# Reshaping a nanobody interface against a reactive intermediate/imine deaminase

The target is a reactive intermediate/imine deaminase from Microbacteriaceae, possibly a single domain of the protein. Its site is a largely helical surface with adjoining loops, mixing charged and nonpolar side chains.

Target sequence: MTGPDRSGRPEAVLRRIPAEAEADALSADAVVVAGTVYSTVIPTDEHDELAGSTIESQAEQAIANLDAVLRSAGSDLASIAHLTIHLTDISRDRAGFNAVYREWFPSDRVPVRCAVGVAALARPGMLVELTAIAAVTAPSGR

Starting nanobody, 114 residues: QVQLQESGGGLVQAGGSLRLSCAASGSISSKDAMGWYRQAPGKQREFVAISKKKITPLAGSVKGRFTISRDNAKNTVYLQMNSLEPEDTAVYYCNVDRDYRHYWGQGTQVTVSA

Modelled complex:
Amino acid sequence: MTGPDRSGRPEAVLRRIPAEAEADALSADAVVVAGTVYSTVIPTDEHDELAGSTIESQAEQAIANLDAVLRSAGSDLASIAHLTIHLTDISRDRAGFNAVYREWFPSDRVPVRCAVGVAALARPGMLVELTAIAAVTAPSGR
Amino acid sequence: QVQLQESGGGLVQAGGSLRLSCAASGSISSKDAMGWYRQAPGKQREFVAISKKKITPLAGSVKGRFTISRDNAKNTVYLQMNSLEPEDTAVYYCNVDRDYRHYWGQGTQVTVSA
Repeated sequence: MTGPDRSGRPEAVLRRIPAEAEADALSADAVVVAGTVYSTVIPTDEHDELAGSTIESQAEQAIANLDAVLRSAGSDLASIAHLTIHLTDISRDRAGFNAVYREWFPSDRVPVRCAVGVAALARPGMLVELTAIAAVTAPSGR
Repeated sequence: QVQLQESGGGLVQAGGSLRLSCAASGSISSKDAMGWYRQAPGKQREFVAISKKKITPLAGSVKGRFTISRDNAKNTVYLQMNSLEPEDTAVYYCNVDRDYRHYWGQGTQVTVSA
């Protein structure tokens, strides 16, 4: 039988998404701790393939993946505190990424943003990867 | 103003299927998310699926079993639920998310018996 110790002091809890990692997994999709969500996403579709070869197609898929992961953690895109945007060719792709971003993110509730150019990402052809730190939103039982 | 009406809930044996639908009143754009959340007894409401701009993200726990679809002309979203398990038992709420402002239906009960 396990639970809080008899002192009533709660133990630190990380909630991982998914709760049970697949064999050989190196990362969770998200981790929630103390009301804060940590996540990174890549622009893969439901078949685990990169969504096309353009920044527009990959940005839309990556942002949609982020929205889904955050919603699964009790958050959403409007609750992001900090967004890091990793681009393999920032000079070419920043404008195209921002055009897609504007279609998904609310204009009046924007995160702190950092856009950086990086030499490479983990998969050949991957143009963008997003890292987010977000707040869990208040329970929506109302 | 958005009002939502769910239908299609019920009792089903494990392994079975149900199809939920939700009709929205008012003006809904394809840029607005329409989708489903669920709340099991004693638990917080949790995300199931949304449809937004032709992309249909699903919660990881339902991938491969549930499918969401949408008819923009009818302002209606559907959730096809296959391979149902007892842990899918919950009240399913339709949700419209317009610029991250949420509108909710009254809910429809889904009960999956072992």

All structures and binding changes here come from computational prediction, with nothing measured at the bench. Numbering runs sequentially along each chain and follows no antibody scheme.

In the starting design, our first lead, the nanobody's CDR2 lies against target Glu60, Ala64, Ala68, Arg71, Glu103 and Trp104. CDR3 reaches target Arg71, the Asp76 to Ala78 stretch and the loop carrying Pro106, Asp108 and Arg109. Framework residues Tyr37 and Phe47 also meet target Arg71.

## 1. p.Ile55Arg + p.Pro57Trp + p.Asp97Glu + p.Tyr100Asn

This variant is a far poorer predicted binder than the start. In the lead, binder Ile55 and Pro57 rest on the target helix bearing Ala64 and Ala68, Asp97 pairs with target Arg71, and Tyr100 covers target Asp76, Leu77, Ala78 and Pro106. The variant cannot be placed reliably, so its contacts offer no explanation.

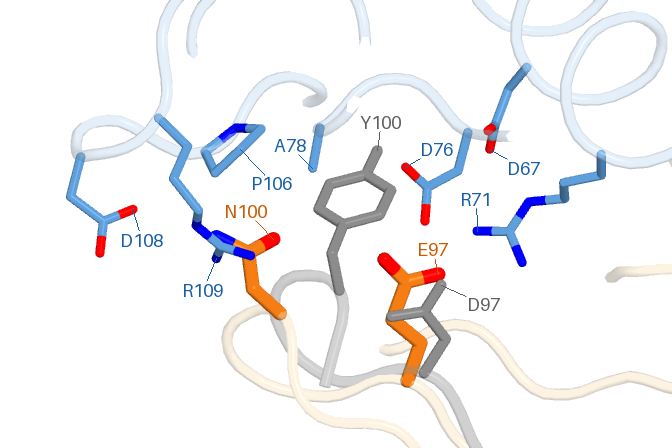
Mutations p.Tyr100Asn and p.Asp97Glu are overlaid on the lead's pose, old side chains gray and new ones orange, with target residues including Arg71, Ala78 and Pro106 in blue. The close-ups each come from a single predicted structure, whose polar contacts are dashed; the text goes by what most predictions agree on, which may be fewer bonds.

## 2. p.Lys52Val

Predicted binding is essentially unchanged, and the lead stays. Valine at this CDR2 position leans on target Trp104 as lysine does, which suggests that the contact needs no positive charge. Elsewhere, binder Tyr100 gains contact with target Arg109 but loses its hydrogen bond to the target Trp104 backbone.

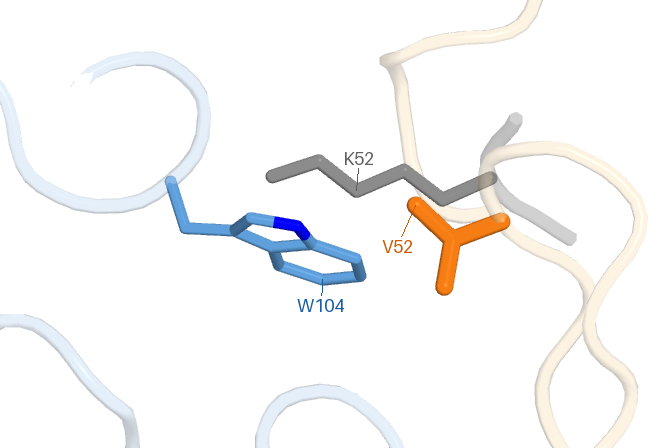
The p.Lys52Val mutation is shown beside target Trp104.

## 3. p.Ala33Asn + p.Ile55Val + p.Ala59Ile + p.His102Arg

The combination is computed to be strongly unfavorable. Locally it looks attractive: binder Asn33 in CDR1 hydrogen-bonds to target Asp67, Ile59 reaches target Val69, and Arg102 pairs with target Asp76, all from positions that previously only graze the surface.

However, the nanobody shifts. Val55 trades contacts with target Glu60 and Ala64 for a backbone hydrogen bond to Gln61, binder Lys53 and Pro57 lose target Glu60 and Ala68 respectively, and Arg102 approaches the positive target Arg71. These costs may outweigh the gains.

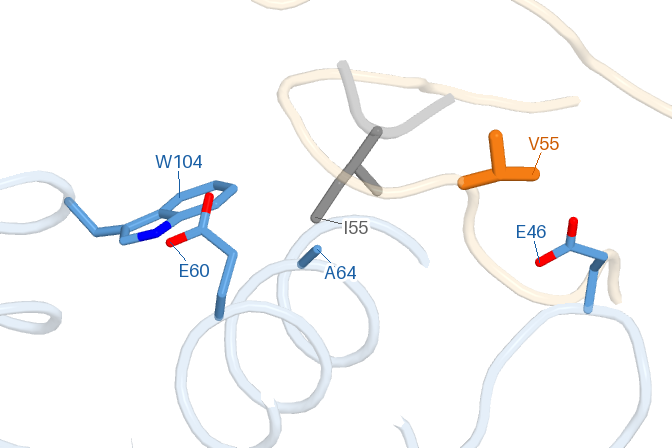
The p.Ile55Val mutation appears with target Glu60, Ala64 and Trp104.

## 4. p.Tyr100Lys

With lysine here, the nanobody is predicted to bind worse. The CDR3 tyrosine spreads over target Asp76, Leu77, Ala78 and Pro106 and hydrogen-bonds to the Trp104 backbone. Lysine instead forms a salt bridge with target Asp108 and lies against Arg109, while binder Asp99 loses its backbone hydrogen bond to that arginine. The new ion pair apparently does not repay the rearrangement.

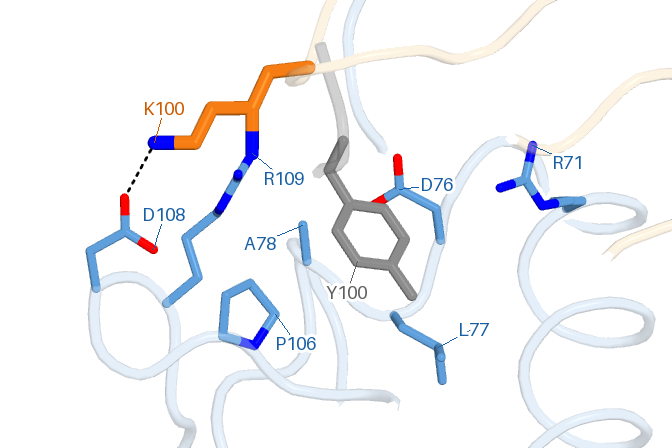
Target Leu77, Ala78, Pro106, Asp108 and Arg109 are drawn around p.Tyr100Lys.

## 5. p.Tyr100Pro + p.His102Lys

This CDR3 pair is computed to be about neutral and is not kept. Proline gives up the tyrosine's broad contact and only brushes target Arg109, while Lys102 turns a marginal contact into a salt bridge with target Asp76. One change may offset the other, though neither is tested alone.

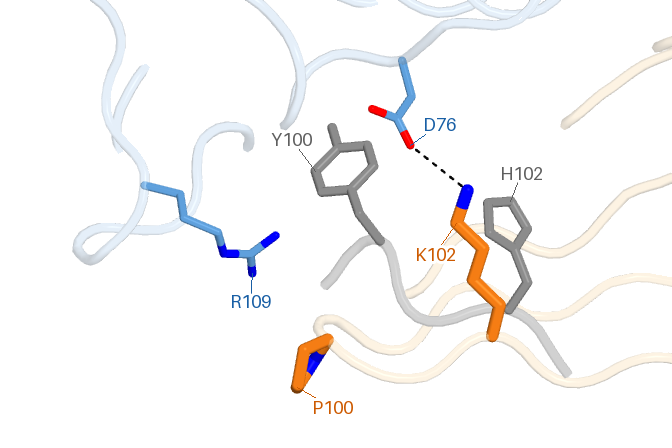
Mutations p.Tyr100Pro and p.His102Lys are shown near target Asp76 and Arg109, with the old binder superposed on the new pose.

## 6. p.Lys53Tyr

Tyrosine makes little difference to predicted binding, so the lead keeps its lysine. That CDR2 lysine forms salt bridges with target Glu60 and Glu103. Tyrosine hydrogen-bonds to Glu103 and rests against both it and target Trp104, apparently an even exchange of charge pairing for surface contact.

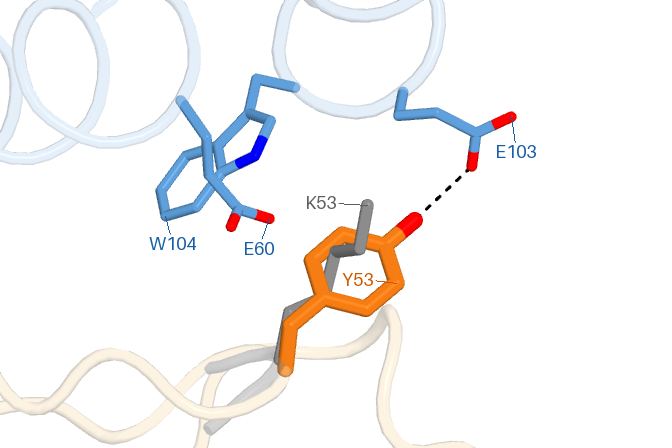
The p.Lys53Tyr mutation is drawn with target Glu60, Glu103 and Trp104.

## 7. p.Lys53Leu + p.Asp97Glu

The result is a poorer predicted binder. Leu53 touches target Trp104 but cannot pair with Glu60 or Glu103, although binder Lys54 picks up Glu60. Glu97 retains the salt bridge to target Arg71, yet its CDR3 neighbors Asp99 and Tyr100 each lose an interaction. The longer acid may disturb the loop, but its effect cannot be separated from the leucine's.

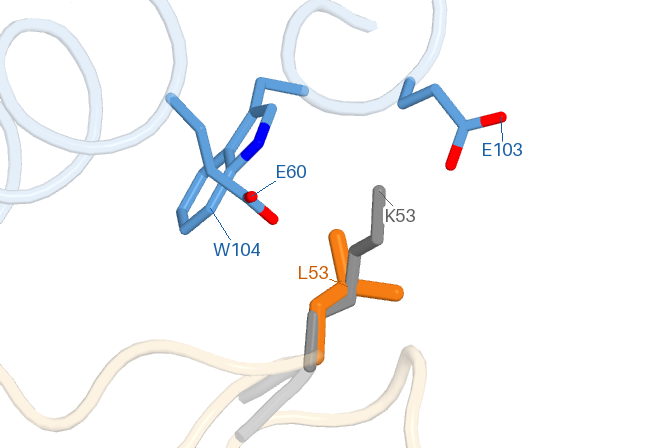
Target Glu60, Glu103 and Trp104 are shown around p.Lys53Leu.

## 8. p.Lys52His

Histidine is computed to be unfavorable. It still contacts target Trp104, but neighboring binder Lys53 loses its salt bridge to target Glu60. Since variant 6 gives up that bridge at no evident cost, a poorer fit of the rigid, polar ring may matter more.

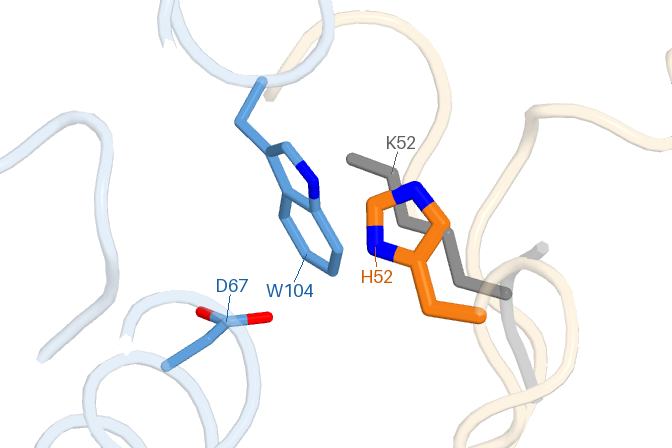
The p.Lys52His mutation appears alongside target Asp67 and Trp104.

## 9. p.Lys53Tyr + p.Pro57Asn + p.Asp97Tyr + p.Tyr100Lys

This variant is predicted to bind far worse. Alone, Tyr53 is neutral and Lys100 unfavorable. Here the binder also loses the proline lying on target Ala68, and a bulky ring replaces the aspartate paired with target Arg71. No dependable binding arrangement emerges, leaving each mutation's share unknown.

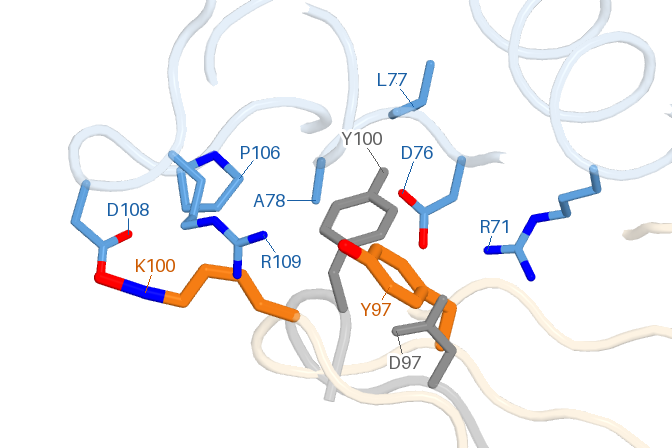
Mutations p.Tyr100Lys and p.Asp97Tyr are drawn with target Arg71, Asp76, Pro106 and Asp108.

## 10. p.Ile55Phe + p.Pro57Val + p.Asp97Pro + p.Asp99Glu

Together these make a much poorer predicted binder, with a placement too uncertain to read contacts from. Binder positions 55 and 57, over target Ala64 and Ala68 in the lead, stay nonpolar, and position 99, paired with target Arg109, stays acidic. Pro97 is a plausible culprit because it removes a partner for target Arg71 and constrains the CDR3 backbone.

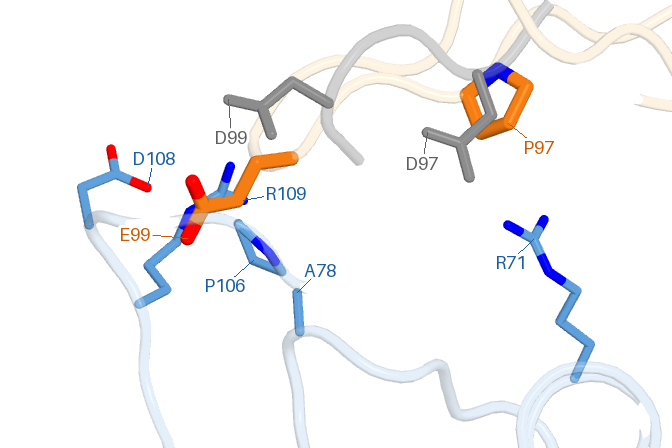
Mutations p.Asp99Glu and p.Asp97Pro are superposed on the lead's pose near target Arg71, Asp108 and Arg109.

## 11. p.Ile50Trp + p.Tyr100Asn

The pair is computed to be highly unfavorable. In CDR2, Ile50 lies against target Arg71, whereas tryptophan meets target Asp67 and Trp104. Asn100 keeps only target Ala78 from the tyrosine's footprint. The binder's own Trp104 gains contact with target Arg142, but that seemingly cannot compensate for reduced packing around Arg71 and beneath CDR3.

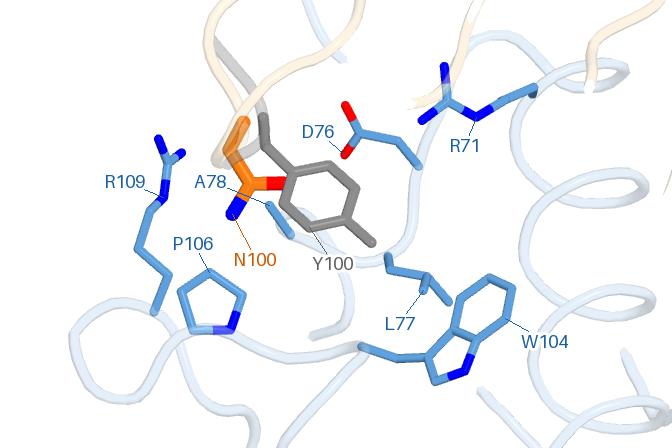
The p.Tyr100Asn mutation is shown among target Asp76, Leu77, Ala78 and Pro106.

## 12. p.Ile50Leu + p.Lys53Pro + p.Asp99Trp + p.Tyr100Leu

Predicted binding is far worse, and no trustworthy complex results. Pro53 removes the charge that pairs with target Glu60 and Glu103 and may distort CDR2, while Trp99 puts a large ring where an acid meets target Arg109. The leucines alter side chains that contact target Arg71 and the Leu77 patch, but cannot be judged separately.

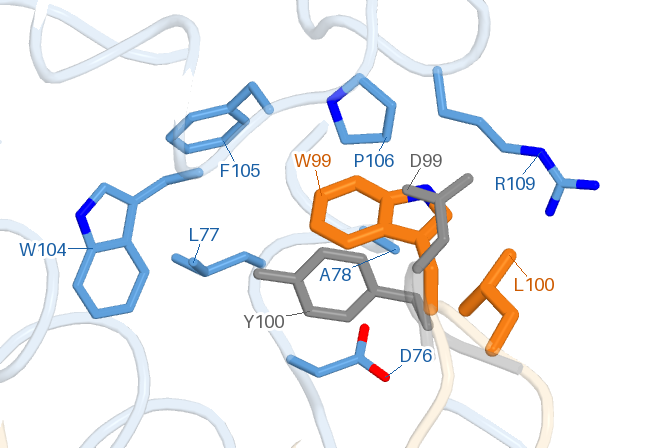
Mutations p.Tyr100Leu and p.Asp99Trp appear with target Leu77, Phe105, Pro106 and Arg109.

## 13. p.Ile50Pro + p.Lys52Arg + p.Lys53Gln + p.Asp99Tyr

This set gives a far poorer predicted binder. It replaces CDR2 residues touching target Arg71, Trp104, Glu60 and Glu103, along with the CDR3 acid paired with target Arg109. Proline could disrupt the strand entering CDR2, but without a reliable pose that remains conjecture.

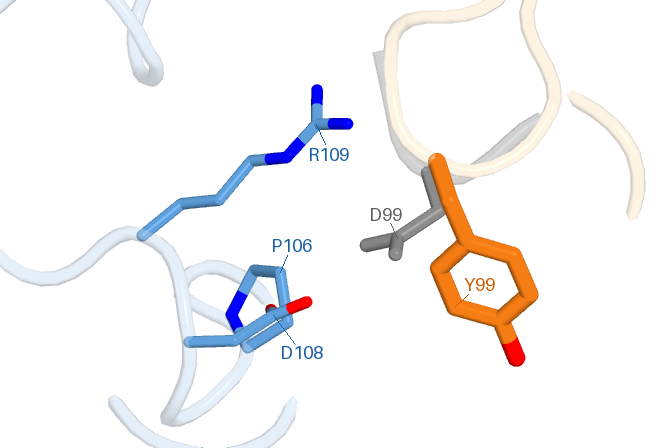
Target Pro106, Asp108 and Arg109 are drawn beside p.Asp99Tyr.

## 14. p.Lys53Asn

The variant is predicted to bind about as well as the current lead, which stays. Asparagine gives up the salt bridges to target Glu60 and Glu103 and only skims those residues and Trp104. The lysine's ion pairs therefore seem to add little, perhaps because water competes well for these charges.

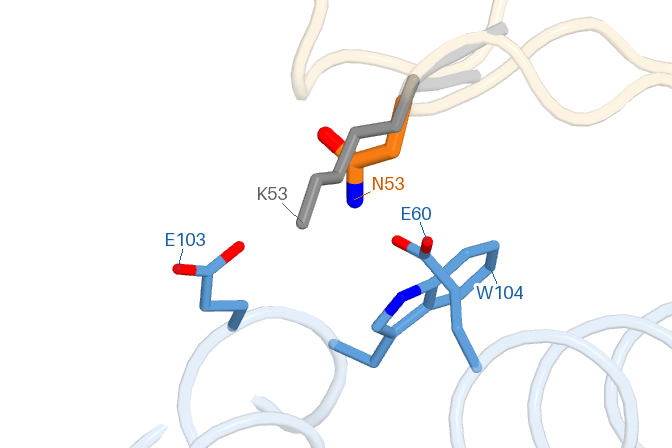
The p.Lys53Asn mutation is shown near target Glu60, Glu103 and Trp104.

## 15. p.Lys52Ile

Isoleucine gives a better predicted binder, which becomes the current lead. Like lysine, valine and histidine, it rests on target Trp104. In CDR3, Asp97 gains packing against target Arg71 and Tyr100 against target Arg109, and close approaches between acids disappear, though Asp99 loses a backbone hydrogen bond.

Valine produces similar changes without a benefit, so these do not settle the cause. Isoleucine's extra carbon may simply fit a nonpolar surface more snugly against the indole.

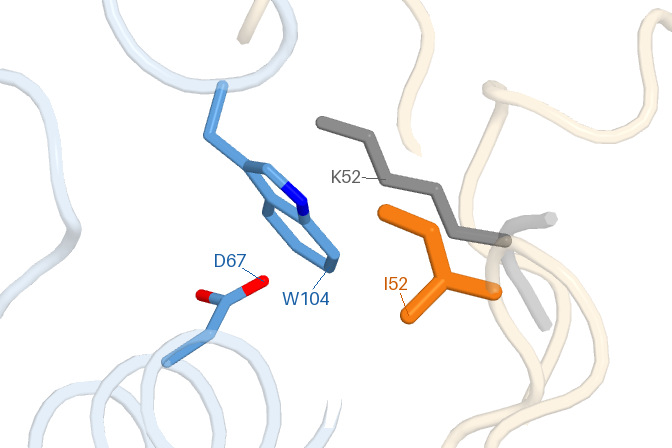
Target Asp67 and Trp104 are shown with p.Lys52Ile.

## 16. p.Lys53Arg + p.Ile55Phe

Added to Ile52, this pair is computed to be favorable and is carried forward. Arg53 keeps the salt bridge to target Glu103 and the contact with Trp104, and adds a hydrogen bond to the Glu103 backbone. Target Glu60 now pairs with binder Lys54 instead.

Phe55 covers target Glu60, Gln61 and Ala64, as isoleucine does in the preceding lead, and also reaches Trp104. Fuller coverage plausibly outweighs losses such as binder Phe47's contact with target Ala68, but neither mutation can be credited alone.

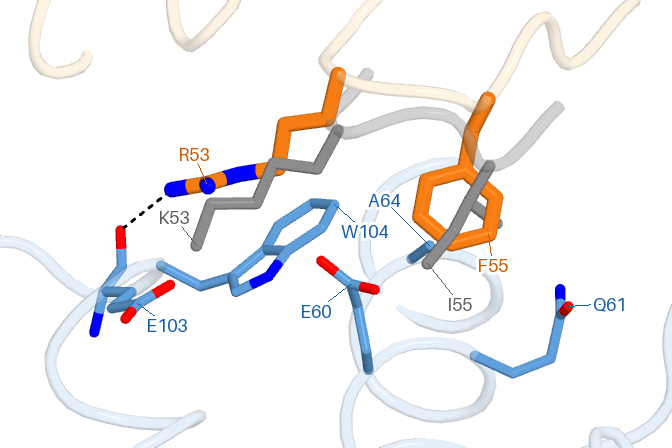
Mutations p.Ile55Phe and p.Lys53Arg are drawn with target Glu60, Gln61, Ala64, Glu103 and Trp104.

## 17. p.Pro57Phe + p.Asp97Thr + p.Asp99Asn + p.Tyr100Leu

This variant is predicted to bind better than the current lead, and all four mutations are kept. Phe57 extends proline's contact with target Ala68 to Ala64 and Asn65, where the small alanines presumably leave room for a ring. Leu100 surrenders tyrosine's hydrogen bonds but nestles against target Leu77, Ala78, Phe105, Pro106 and Arg109.

Thr97 replaces the salt bridge to target Arg71 with a hydrogen bond, and Asn99 only grazes target Pro106 and Arg109. Removing both acids costs ion pairs but may relieve repulsion from target Asp76 and Asp108. Binder Arg53 also gains a salt bridge to target Glu60, and binder Arg101 meets target Arg109. The individual contributions remain unresolved.

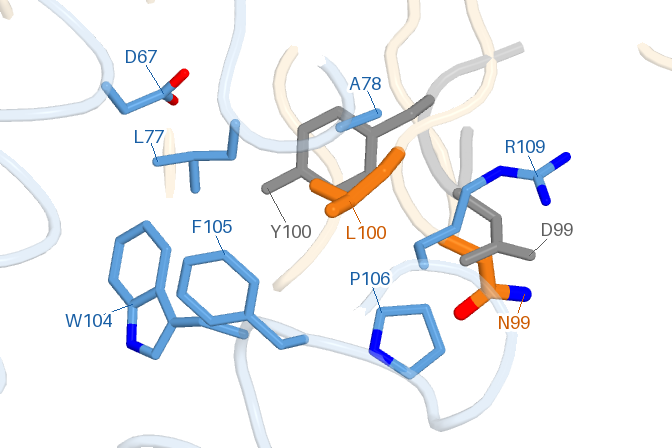
Mutations p.Tyr100Leu and p.Asp99Asn appear among target Leu77, Ala78, Phe105, Pro106 and Arg109.

## What this target wants from a binder

Variant 17 is the best design overall, a far better predicted binder than the start, with a confidently modelled interface. It carries p.Lys52Ile + p.Lys53Arg + p.Ile55Phe + p.Pro57Phe + p.Asp97Thr + p.Asp99Asn + p.Tyr100Leu.

Final sequence: QVQLQESGGGLVQAGGSLRLSCAASGSISSKDAMGWYRQAPGKQREFVAISIRKFTFLAGSVKGRFTISRDNAKNTVYLQMNSLEPEDTAVYYCNVTRNLRHYWGQGTQVTVSA

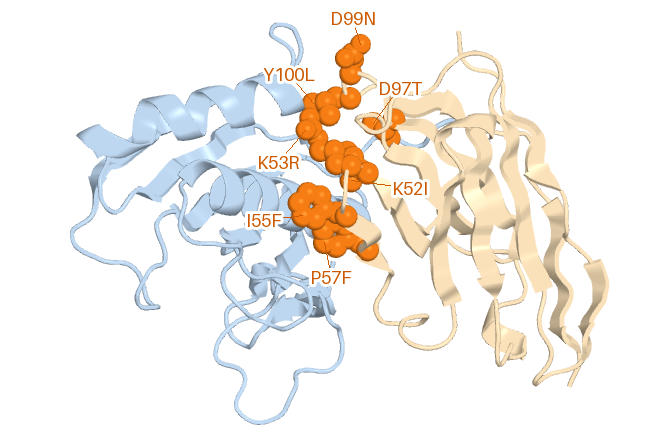
The final complex is shown with the target pale blue, the binder pale orange and side chains that differ from the start as orange spheres.

The predictions favor a nonpolar CDR2 face edged with positive charge. Binder Ile52 against target Trp104 is the only gain isolated to one mutation. Phenylalanines at binder positions 55 and 57 cover the target helix from Glu60 to Ala68, while Arg53 and Lys54 meet the target's glutamates, although position 53 also tolerates tyrosine or asparagine.

Around target Arg71, the favored design retains binder Tyr37, Phe47 and Ile50 and supplies a small hydrogen-bonding partner at 97. Further along CDR3, it combines neutral Asn99 with a leucine at 100 on the target's Leu77, Ala78, Phe105 and Pro106 patch. Binder Arg101 pairs with target Asp108, and His102 hydrogen-bonds to target Asp76.

The predictions argue directly against histidine at binder position 52 and lysine at 100. Tryptophan at 50, asparagine at 100, glutamate or tyrosine at 97, aromatics at 99 and proline at 50, 53 or 97 appear only in unfavorable combinations. That is weaker evidence, since Phe55 and Leu100 each occur both in a far poorer predicted binder and in the best one.